# Designing a minibinder for a PemK/MazF family toxin

The target is a type II toxin-antitoxin system PemK/MazF family toxin from Enterococcaceae.

Target sequence: MSNRDLIGQIKTSRFPYYNSKKGKMDFKSRPILIIGVEKEVGPCDLTILPVSSITNQKNIIFDYDIKLDINKYPLLSLKNTSYCRTSKVSTVSSHEVGVRTICNLKNTYPDIYKAINDAYEMYQNTLF

Starting binder: MEEKIRAVRKFFNDEEDYRDFAELMRKYGVDGVTLEADPLGPDKYNVTLTPKDGSGPTFIAIYKEDFEEFLRRLR

Predicted structure:
Amino acid sequence: MSNRDLIGQIKTSRFPYYNSKKGKMDFKSRPILIIGVEKEVGPCDLTILPVSSITNQKNIIFDYDIKLDINKYPLLSLKNTSYCRTSKVSTVSSHEVGVRTICNLKNTYPDIYKAINDAYEMYQNTLF
Amino acid sequence: MEEKIRAVRKFFNDEEDYRDFAELMRKYGVDGVTLEADPLGPDKYNVTLTPKDGSGPTFIAIYKEDFEEFLRRLR
């Protein structure tokens, strides 16, 4: 399978957090959207956007946080309505990403995927 | 069920994950979910808990070395 096939998929990834019980950083498993791959074959870095339920409404950045409404879009396969946070782009190793596809968003809901792409482009235009 | 939820508390390092897991177990029970594990980096599994009623999954991270005991205590 080419790594390009990962683009547009929602999968789980290692997500860092502070572990107060151990007094140090640890990680948990959270959904992400893959938007880019470093190379076509083999282990590589992936460019990702977080997929988060955002429980505090004040934290929503309306220009860049694209809503993934599970009541409208049942094939999202998410527990709660979530947001794809296009201003929070990061890189993870493919080794840090789970094998299970939660949703192939690009293929299943291409209009949402395009809206995410457009918002990311808008965010990019604020940089440099 | 509460005894099982308490018995696995030590395997959770994140309070939110434990709370979500406990809520899931209280609503569906062990037999009401499908449990799948896949590697998440070198030291943990992502454990996906999917209700059999079609509701969306819960994801938790469990150390690989703890996984067999986690399952044993849950069942």
């Amino acid at each position: 399978m080419s790594n390009r096939d990962l683009i547009g998929q929602i999968k789980t990834s290692r997500f860092p957090y502070y572990n107060s019980k151990k007094g140090k950083m640890d990680f948990k498993s959270r959904p992400i959207l893959i938007i880019g791959v470093e190379k076509e074959v083999g282990p590589c870095d992936l460019t990702i956007l977080p997929v988060s339920s955002i429980t505090n409404q004040k934290n929503i950045i309306f220009d860049y946080d694209i809503k993934l409404d599970i009541n409208k879009y049942p094939l999202l396969s998410l527990k709660n309505t979530s947001y794809c946070r296009t201003s929070k782009v990061s890189t993870v190793s493919s080794h840090e990403v789970g094998v299970r596809t939660i949703c192939n968003l690009k293929n299943t809901y291409p209009d949402i995927y395009k809206a995410i792409n457009d918002a990311y482009e808008m965010y990019q235009n604020t940089l440099f | 069920m509460e005894e099982k939820i308490r018995a696995v508390r030590k395997f959770f390092n994140d309070e939110e994950d434990y709370r979500d897991f406990a809520e899931l177990m209280r609503k569906y029970g062990v037999d009401g979910v499908t449990l799948e594990a896949d590697p998440l980096g070198p030291d943990k599994y992502n454990v996906t808990l999917t209700p059999k009623d079609g509701s969306g999954p819960t994801f938790i991270a469990i150390y690989k070395e703890d996984f067999e005991e986690f399952l044993r205590r849950l069942r």

Every structure and binding effect described here is a computational prediction rather than a measurement.

## Phe59Tyr

Binder Phe59, on the third strand, packs against target Thr12, Pro31 and Ile102. Is Phe59Tyr likely to strengthen binding?

Prediction: Yes, and this variant becomes the current lead. The tyrosine keeps Thr12 and Ile102, trades Pro31 for Arg100, and hydrogen-bonds to the target's Ser77 backbone. It probably helps by adding a polar anchor while preserving aromatic packing.

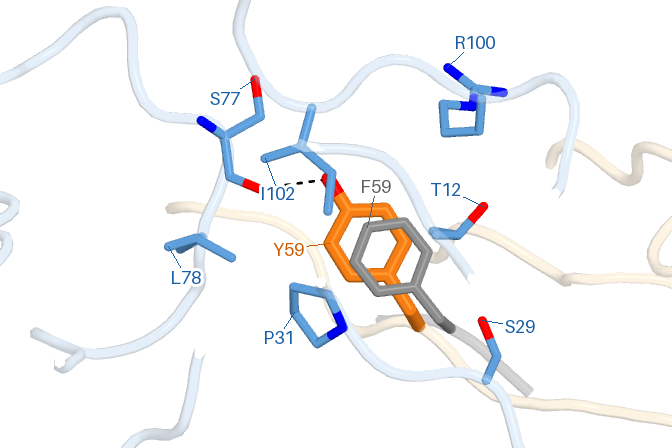
Phe59Tyr near target Thr12, Ser77 and Ile102, with the old side chain gray, the new one orange and target residues blue. Only one of the repeated predictions is pictured each time, with dashes for its possible hydrogen bonds; a bond that most other predictions lack is treated as absent in the text.

## Lys44Met

On the binder's second strand, Lys44 forms a salt bridge with target Asp26 and hydrogen-bonds to the Phe27 backbone. Is Lys44Met likely to harm binding?

Prediction: No, it is likely beneficial, and the current lead now carries Phe59Tyr+Lys44Met. Methionine gives up those bonds and packs against Phe27, while binder Asn13 gains contacts with target Lys22, Asp26 and Phe27. A flexible, nonpolar chain may suit this spot better than a charge.

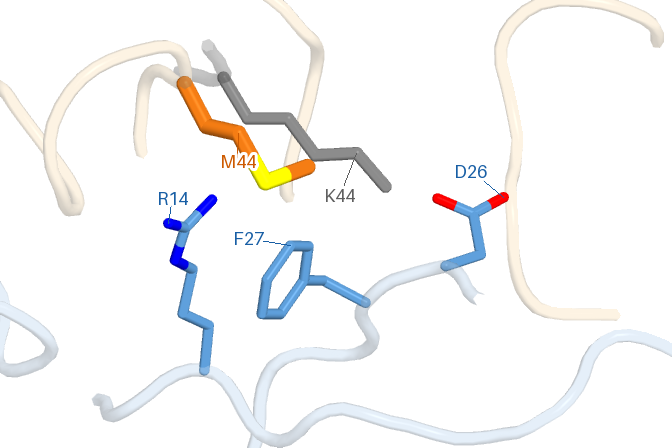
Lys44Met beside target Arg14, Asp26 and Phe27.

## Asn13Tyr

Binder loop residue Asn13 hydrogen-bonds to target Lys22, Asp26 and the Phe27 backbone, and through its own backbone to Tyr17. Should Asn13Tyr weaken or strengthen the association?

Prediction: It weakens it greatly. Only the Tyr17 bond and packing against Asp26 survive. The bulky ring apparently cannot reproduce the small amide's hydrogen bonds.

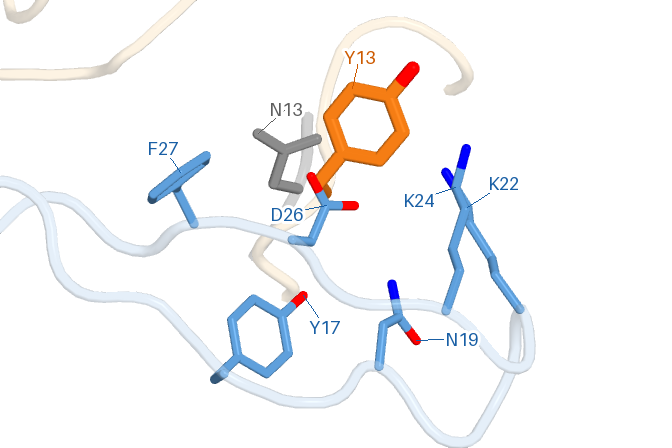
Asn13Tyr among target Tyr17, Lys22, Asp26 and Phe27.

## Glu36Gly

Glu36, on the binder's first strand, makes a salt bridge with target Arg100. Is tighter or looser binding expected after Glu36Gly?

Prediction: Looser. Glycine makes no lasting target contact, and binder Asp38 also loses its bridge to Arg100. Leaving the arginine without these acidic partners is the likely cost, and glycine may also loosen the strand.

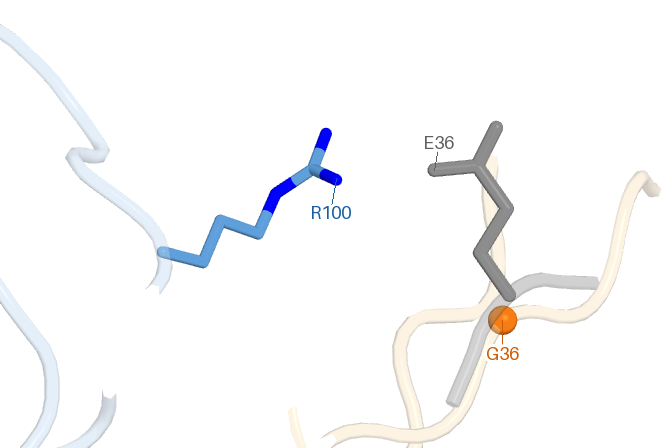
Glu36Gly opposite target Arg100.

## Tyr59Lys

In the current lead, Tyr59 rests on target Thr12 and Ile102 and bonds to the Ser77 backbone. Is Tyr59Lys likely to improve binding?

Prediction: No, it probably weakens it severely. This variant has no reliably placed complex, so its contacts cannot be read. Losing the ring and bringing a positive charge near target Arg100 are plausible causes.

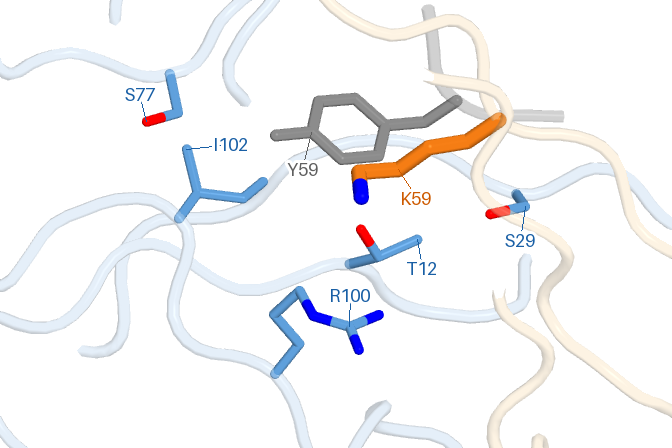
Tyr59Lys with target Thr12, Ser77, Arg100 and Ile102.

## Glu15Ile

Glu15, in the binder's second helix, pairs with the charge of target Lys21. Is Glu15Ile likely to be harmful?

Prediction: Yes, very harmful. The binder shifts, isoleucine settles against target Asp26, and binder Asn13 loses its bonds to Tyr17 and Lys22. The salt bridge may have helped hold this region in register.

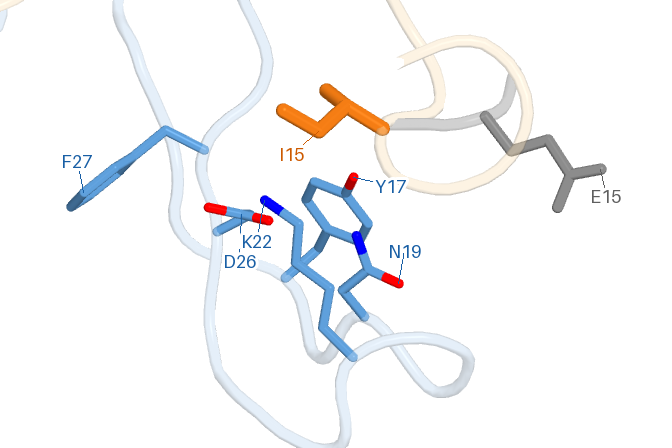
Glu15Ile near target Lys22 and Asp26, with the old binder laid onto the new pose.

## Gly56Glu

Binder Gly56 sits in a loop that only grazes target Leu78 and Lys79. Is Gly56Glu expected to weaken or strengthen the association?

Prediction: It weakens it sharply. Glutamate packs against target Ser77, but binder Pro57 and Tyr59 lose their contacts with that serine. The loop probably needs glycine's small size or backbone freedom.

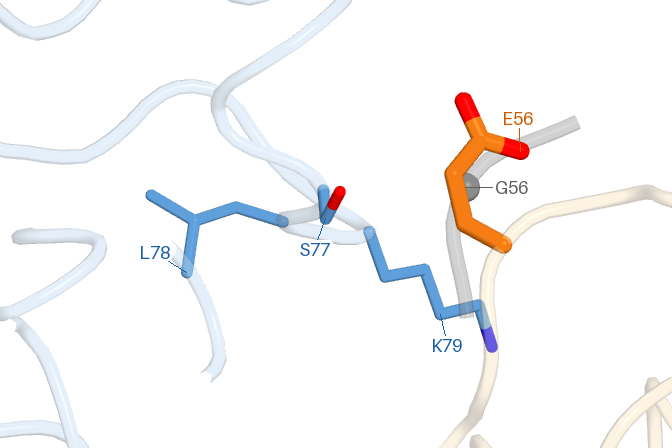
Gly56Glu beside target Ser77, Leu78 and Lys79.

## Tyr59Glu

Binder Tyr59 spans target Thr12, Ile102 and the Ser77 backbone. Does Tyr59Glu point to tighter or looser binding?

Prediction: Looser. Glutamate hydrogen-bonds to Thr12 but gives up the packing and the Ser77 bond. With both charges faring worse than tyrosine, the site appears to want an aromatic ring.

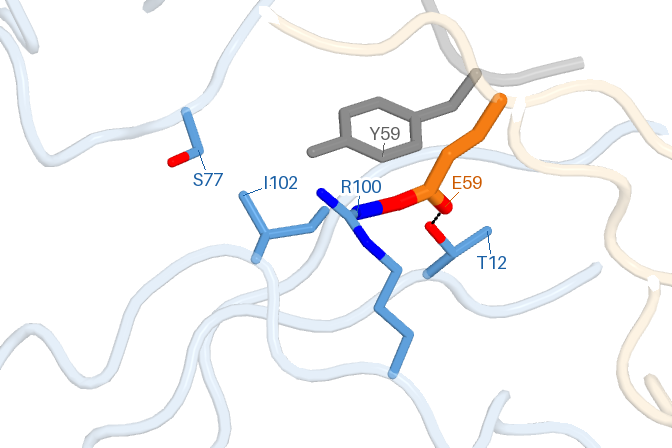
Tyr59Glu with target Thr12, Ser77 and Ile102.

## Glu23Asp

Glu23, in the binder's second helix, forms a salt bridge with target Lys79. Is Glu23Asp likely to strengthen binding?

Prediction: No, it is probably neutral, and the current lead stays. The shorter aspartate has no persistent target contact, which suggests that this bridge contributes little.

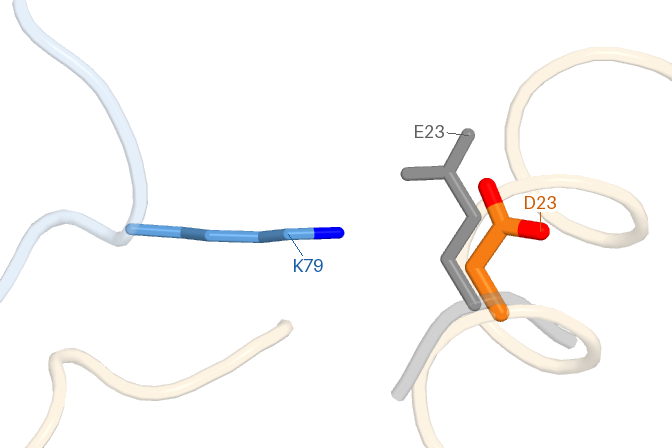
Glu23Asp opposite target Lys79.

## Pro57Val

Binder loop residue Pro57 packs against target Ser77 and makes a backbone-to-backbone hydrogen bond with Lys79. Is Pro57Val likely to hurt binding?

Prediction: Yes, badly. Valine only brushes those residues, and the backbone bond is gone. Proline's rigid ring probably holds the loop in a shape that meets the target.

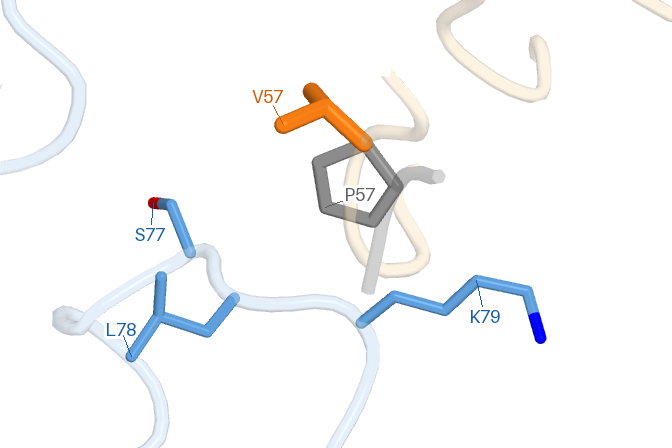
Pro57Val beside target Ser77, Leu78 and Lys79.

## Met44Tyr

The current lead's Met44 lies against target Phe27. Should Met44Tyr weaken or strengthen the association?

Prediction: It weakens it substantially. Tyrosine touches both Phe27 and target Arg14, but binder Pro42 loses its packing on Arg14 and binder Asp43 its salt bridge. The rigid ring may crowd the arginine in a way that slender methionine does not.

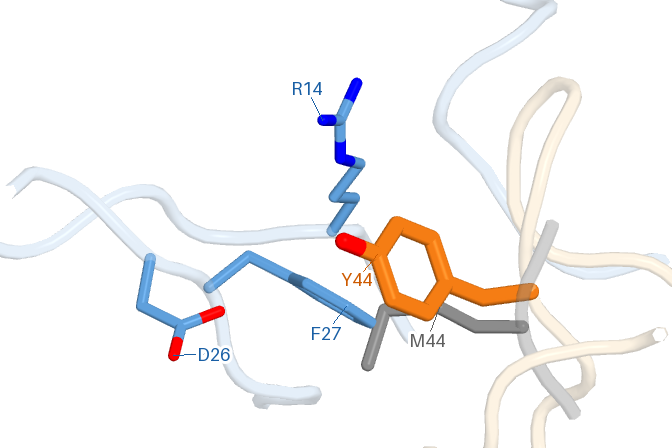
Met44Tyr between target Arg14 and Phe27.

## Asn13Asp

Binder Asn13 links target Tyr17, Lys22, Asp26 and Phe27 through hydrogen bonds. Would Asn13Asp be expected to bind more tightly or more loosely?

Prediction: Much more loosely. Aspartate keeps the backbone bond to Tyr17, loses the other hydrogen bonds and puts a negative charge beside Asp26. Since it is about the size of asparagine, the neutral amide and its ability to donate hydrogen bonds seem to be what matters.

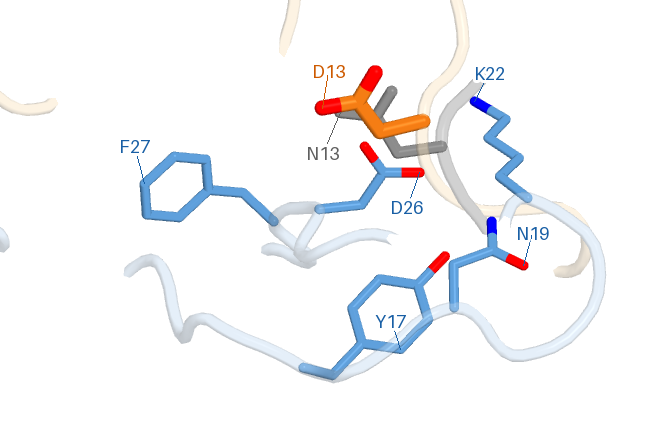
Asn13Asp among target Tyr17, Lys22, Asp26 and Phe27.

## Leu40Phe

Leu40, on the binder's first strand, packs against target Arg14. Is Leu40Phe likely to enhance binding?

Prediction: No, it probably weakens it. Phenylalanine keeps Arg14 and also reaches target Thr12, Ser13, Ser29, Val97 and Gly98. However, binder Pro39 comes off target Val99 and binder Pro42 off Arg14, so the ring may gain its contacts by displacing its neighbors.

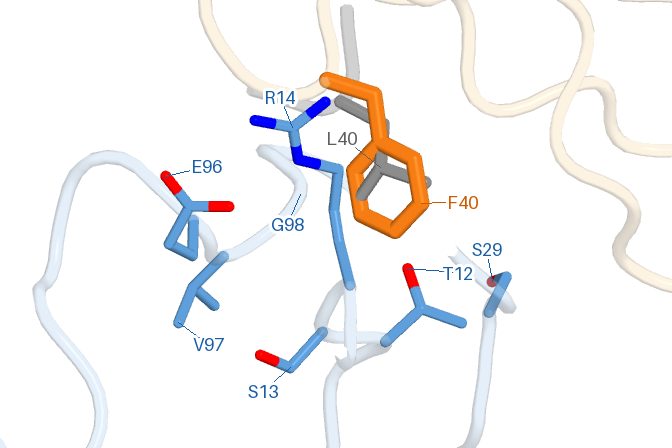
Leu40Phe near target Thr12, Arg14, Ser29 and Val97.

## Asn46Leu

In the current lead, Asn46 on the second strand makes only glancing contact with target Thr12, Ser29 and Arg100. Is Asn46Leu likely to be detrimental?

Prediction: No, it is likely beneficial, and it joins Phe59Tyr+Lys44Met in the current lead. Leucine packs against Thr12 and Arg100, and binder Leu40 now reaches Thr12 too, although binder Tyr59 leaves it. A branched, nonpolar side chain probably fills space that the amide used poorly.

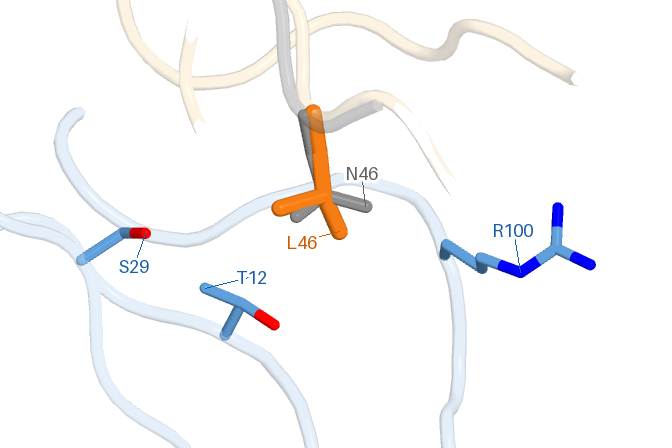
Asn46Leu facing target Thr12, Ser29 and Arg100.

## Ala61Gly

Ala61, on the binder's third strand, scarcely meets target Ser29. Is Ala61Gly expected to weaken or strengthen the association?

Prediction: It does neither, and the replacement is not kept. Glycine's backbone hydrogen-bonds to Ser29, a gain perhaps offset by its poorer fit in a strand.

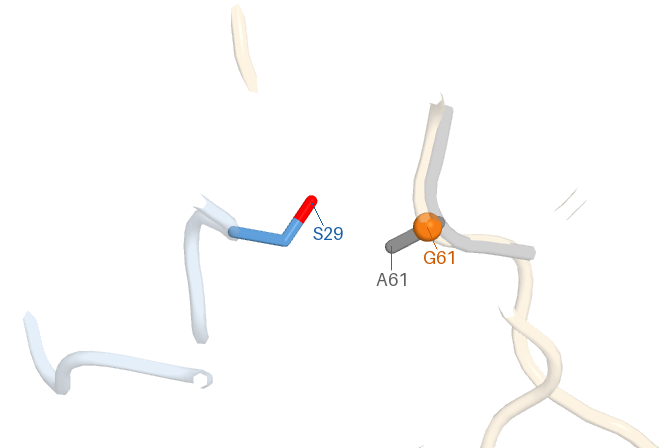
Ala61Gly beside target Ser29.

## Leu46Met

Binder Leu46 packs against target Thr12 and Arg100. Is binding likely to be tighter or looser after Leu46Met?

Prediction: Looser. Methionine keeps Thr12 but not Arg100, and binder Leu40 also loses Thr12. Being nonpolar seems insufficient here; leucine's branched shape probably matters.

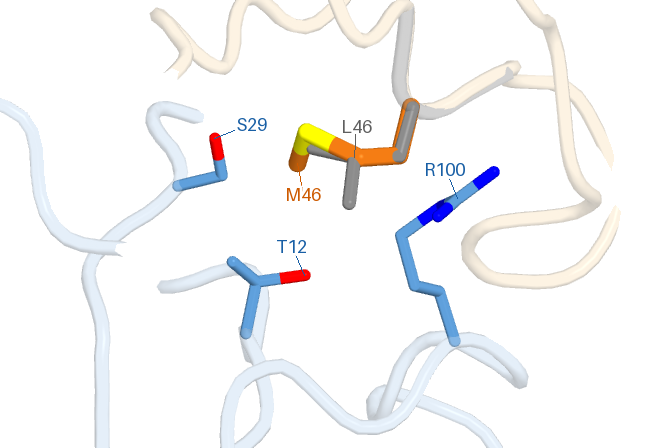
Leu46Met facing target Thr12, Ser29 and Arg100.

## Asp38Tyr

Asp38, on the binder's first strand, lies against target Arg100 and forms a salt bridge with it. Is Asp38Tyr likely to strengthen binding?

Prediction: No, it probably weakens it greatly. Tyrosine packs against target Val99 and Arg100 and hydrogen-bonds to the arginine, but the salt bridge goes, as do the contacts of binder Leu46 and Thr48 with Arg100. The small acid may position the arginine for those other partners.

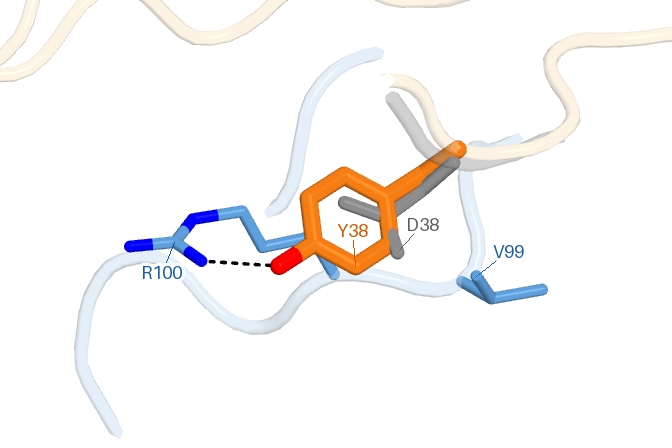
Asp38Tyr beside target Val99 and Arg100.

## The resulting design

The best design carries Lys44Met+Asn46Leu+Phe59Tyr. It has a confidently modelled interface and is predicted to bind far better than the starting binder.

Final binder: MEEKIRAVRKFFNDEEDYRDFAELMRKYGVDGVTLEADPLGPDMYLVTLTPKDGSGPTYIAIYKEDFEEFLRRLR

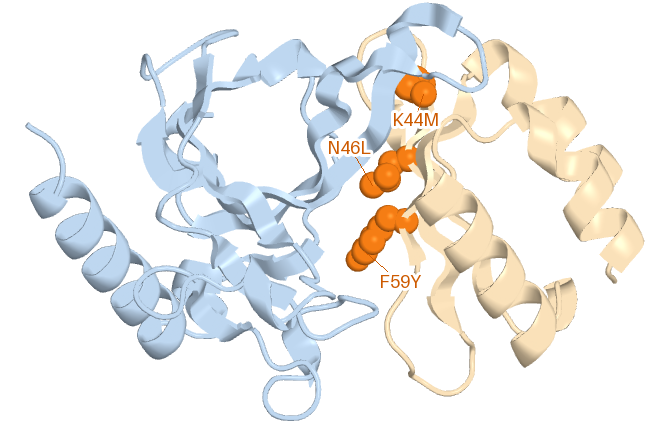
The whole final complex, with the target pale blue, the binder pale orange and the side chains that differ from the start as orange spheres.

## What this target wants from a binder

Around target Thr12, Arg100 and Ile102, the predictions favor well-fitted packing ringed by polar contacts. Binder position 46 does best with leucine, and position 59 with tyrosine, whose ring meets Ile102 while it bonds to the Ser77 backbone. Binder Glu36 and Asp38 are worth keeping as acidic partners for Arg100.

Near target Arg14 and Phe27, the predictions favor moderate, nonpolar side chains: leucine at binder position 40 and methionine at 44. Toward target Lys21, Lys22 and Asp26, they favor asparagine at binder position 13 and glutamate at 15. The binder's Gly56 and Pro57 appear to shape the loop facing target Ser77 and Lys79. Binder Asp14, Glu16 and Asp17 also pair with target Arg30, though no variant tests them, while positions 23 and 61 tolerate the small replacements tried.

The predictions argue against a charge at binder position 59, an acid at 13, and aromatic bulk at 13, 38, 40 or 44. A side chain that touches more of the target can still lower predicted affinity, apparently by costing its neighbors their contacts.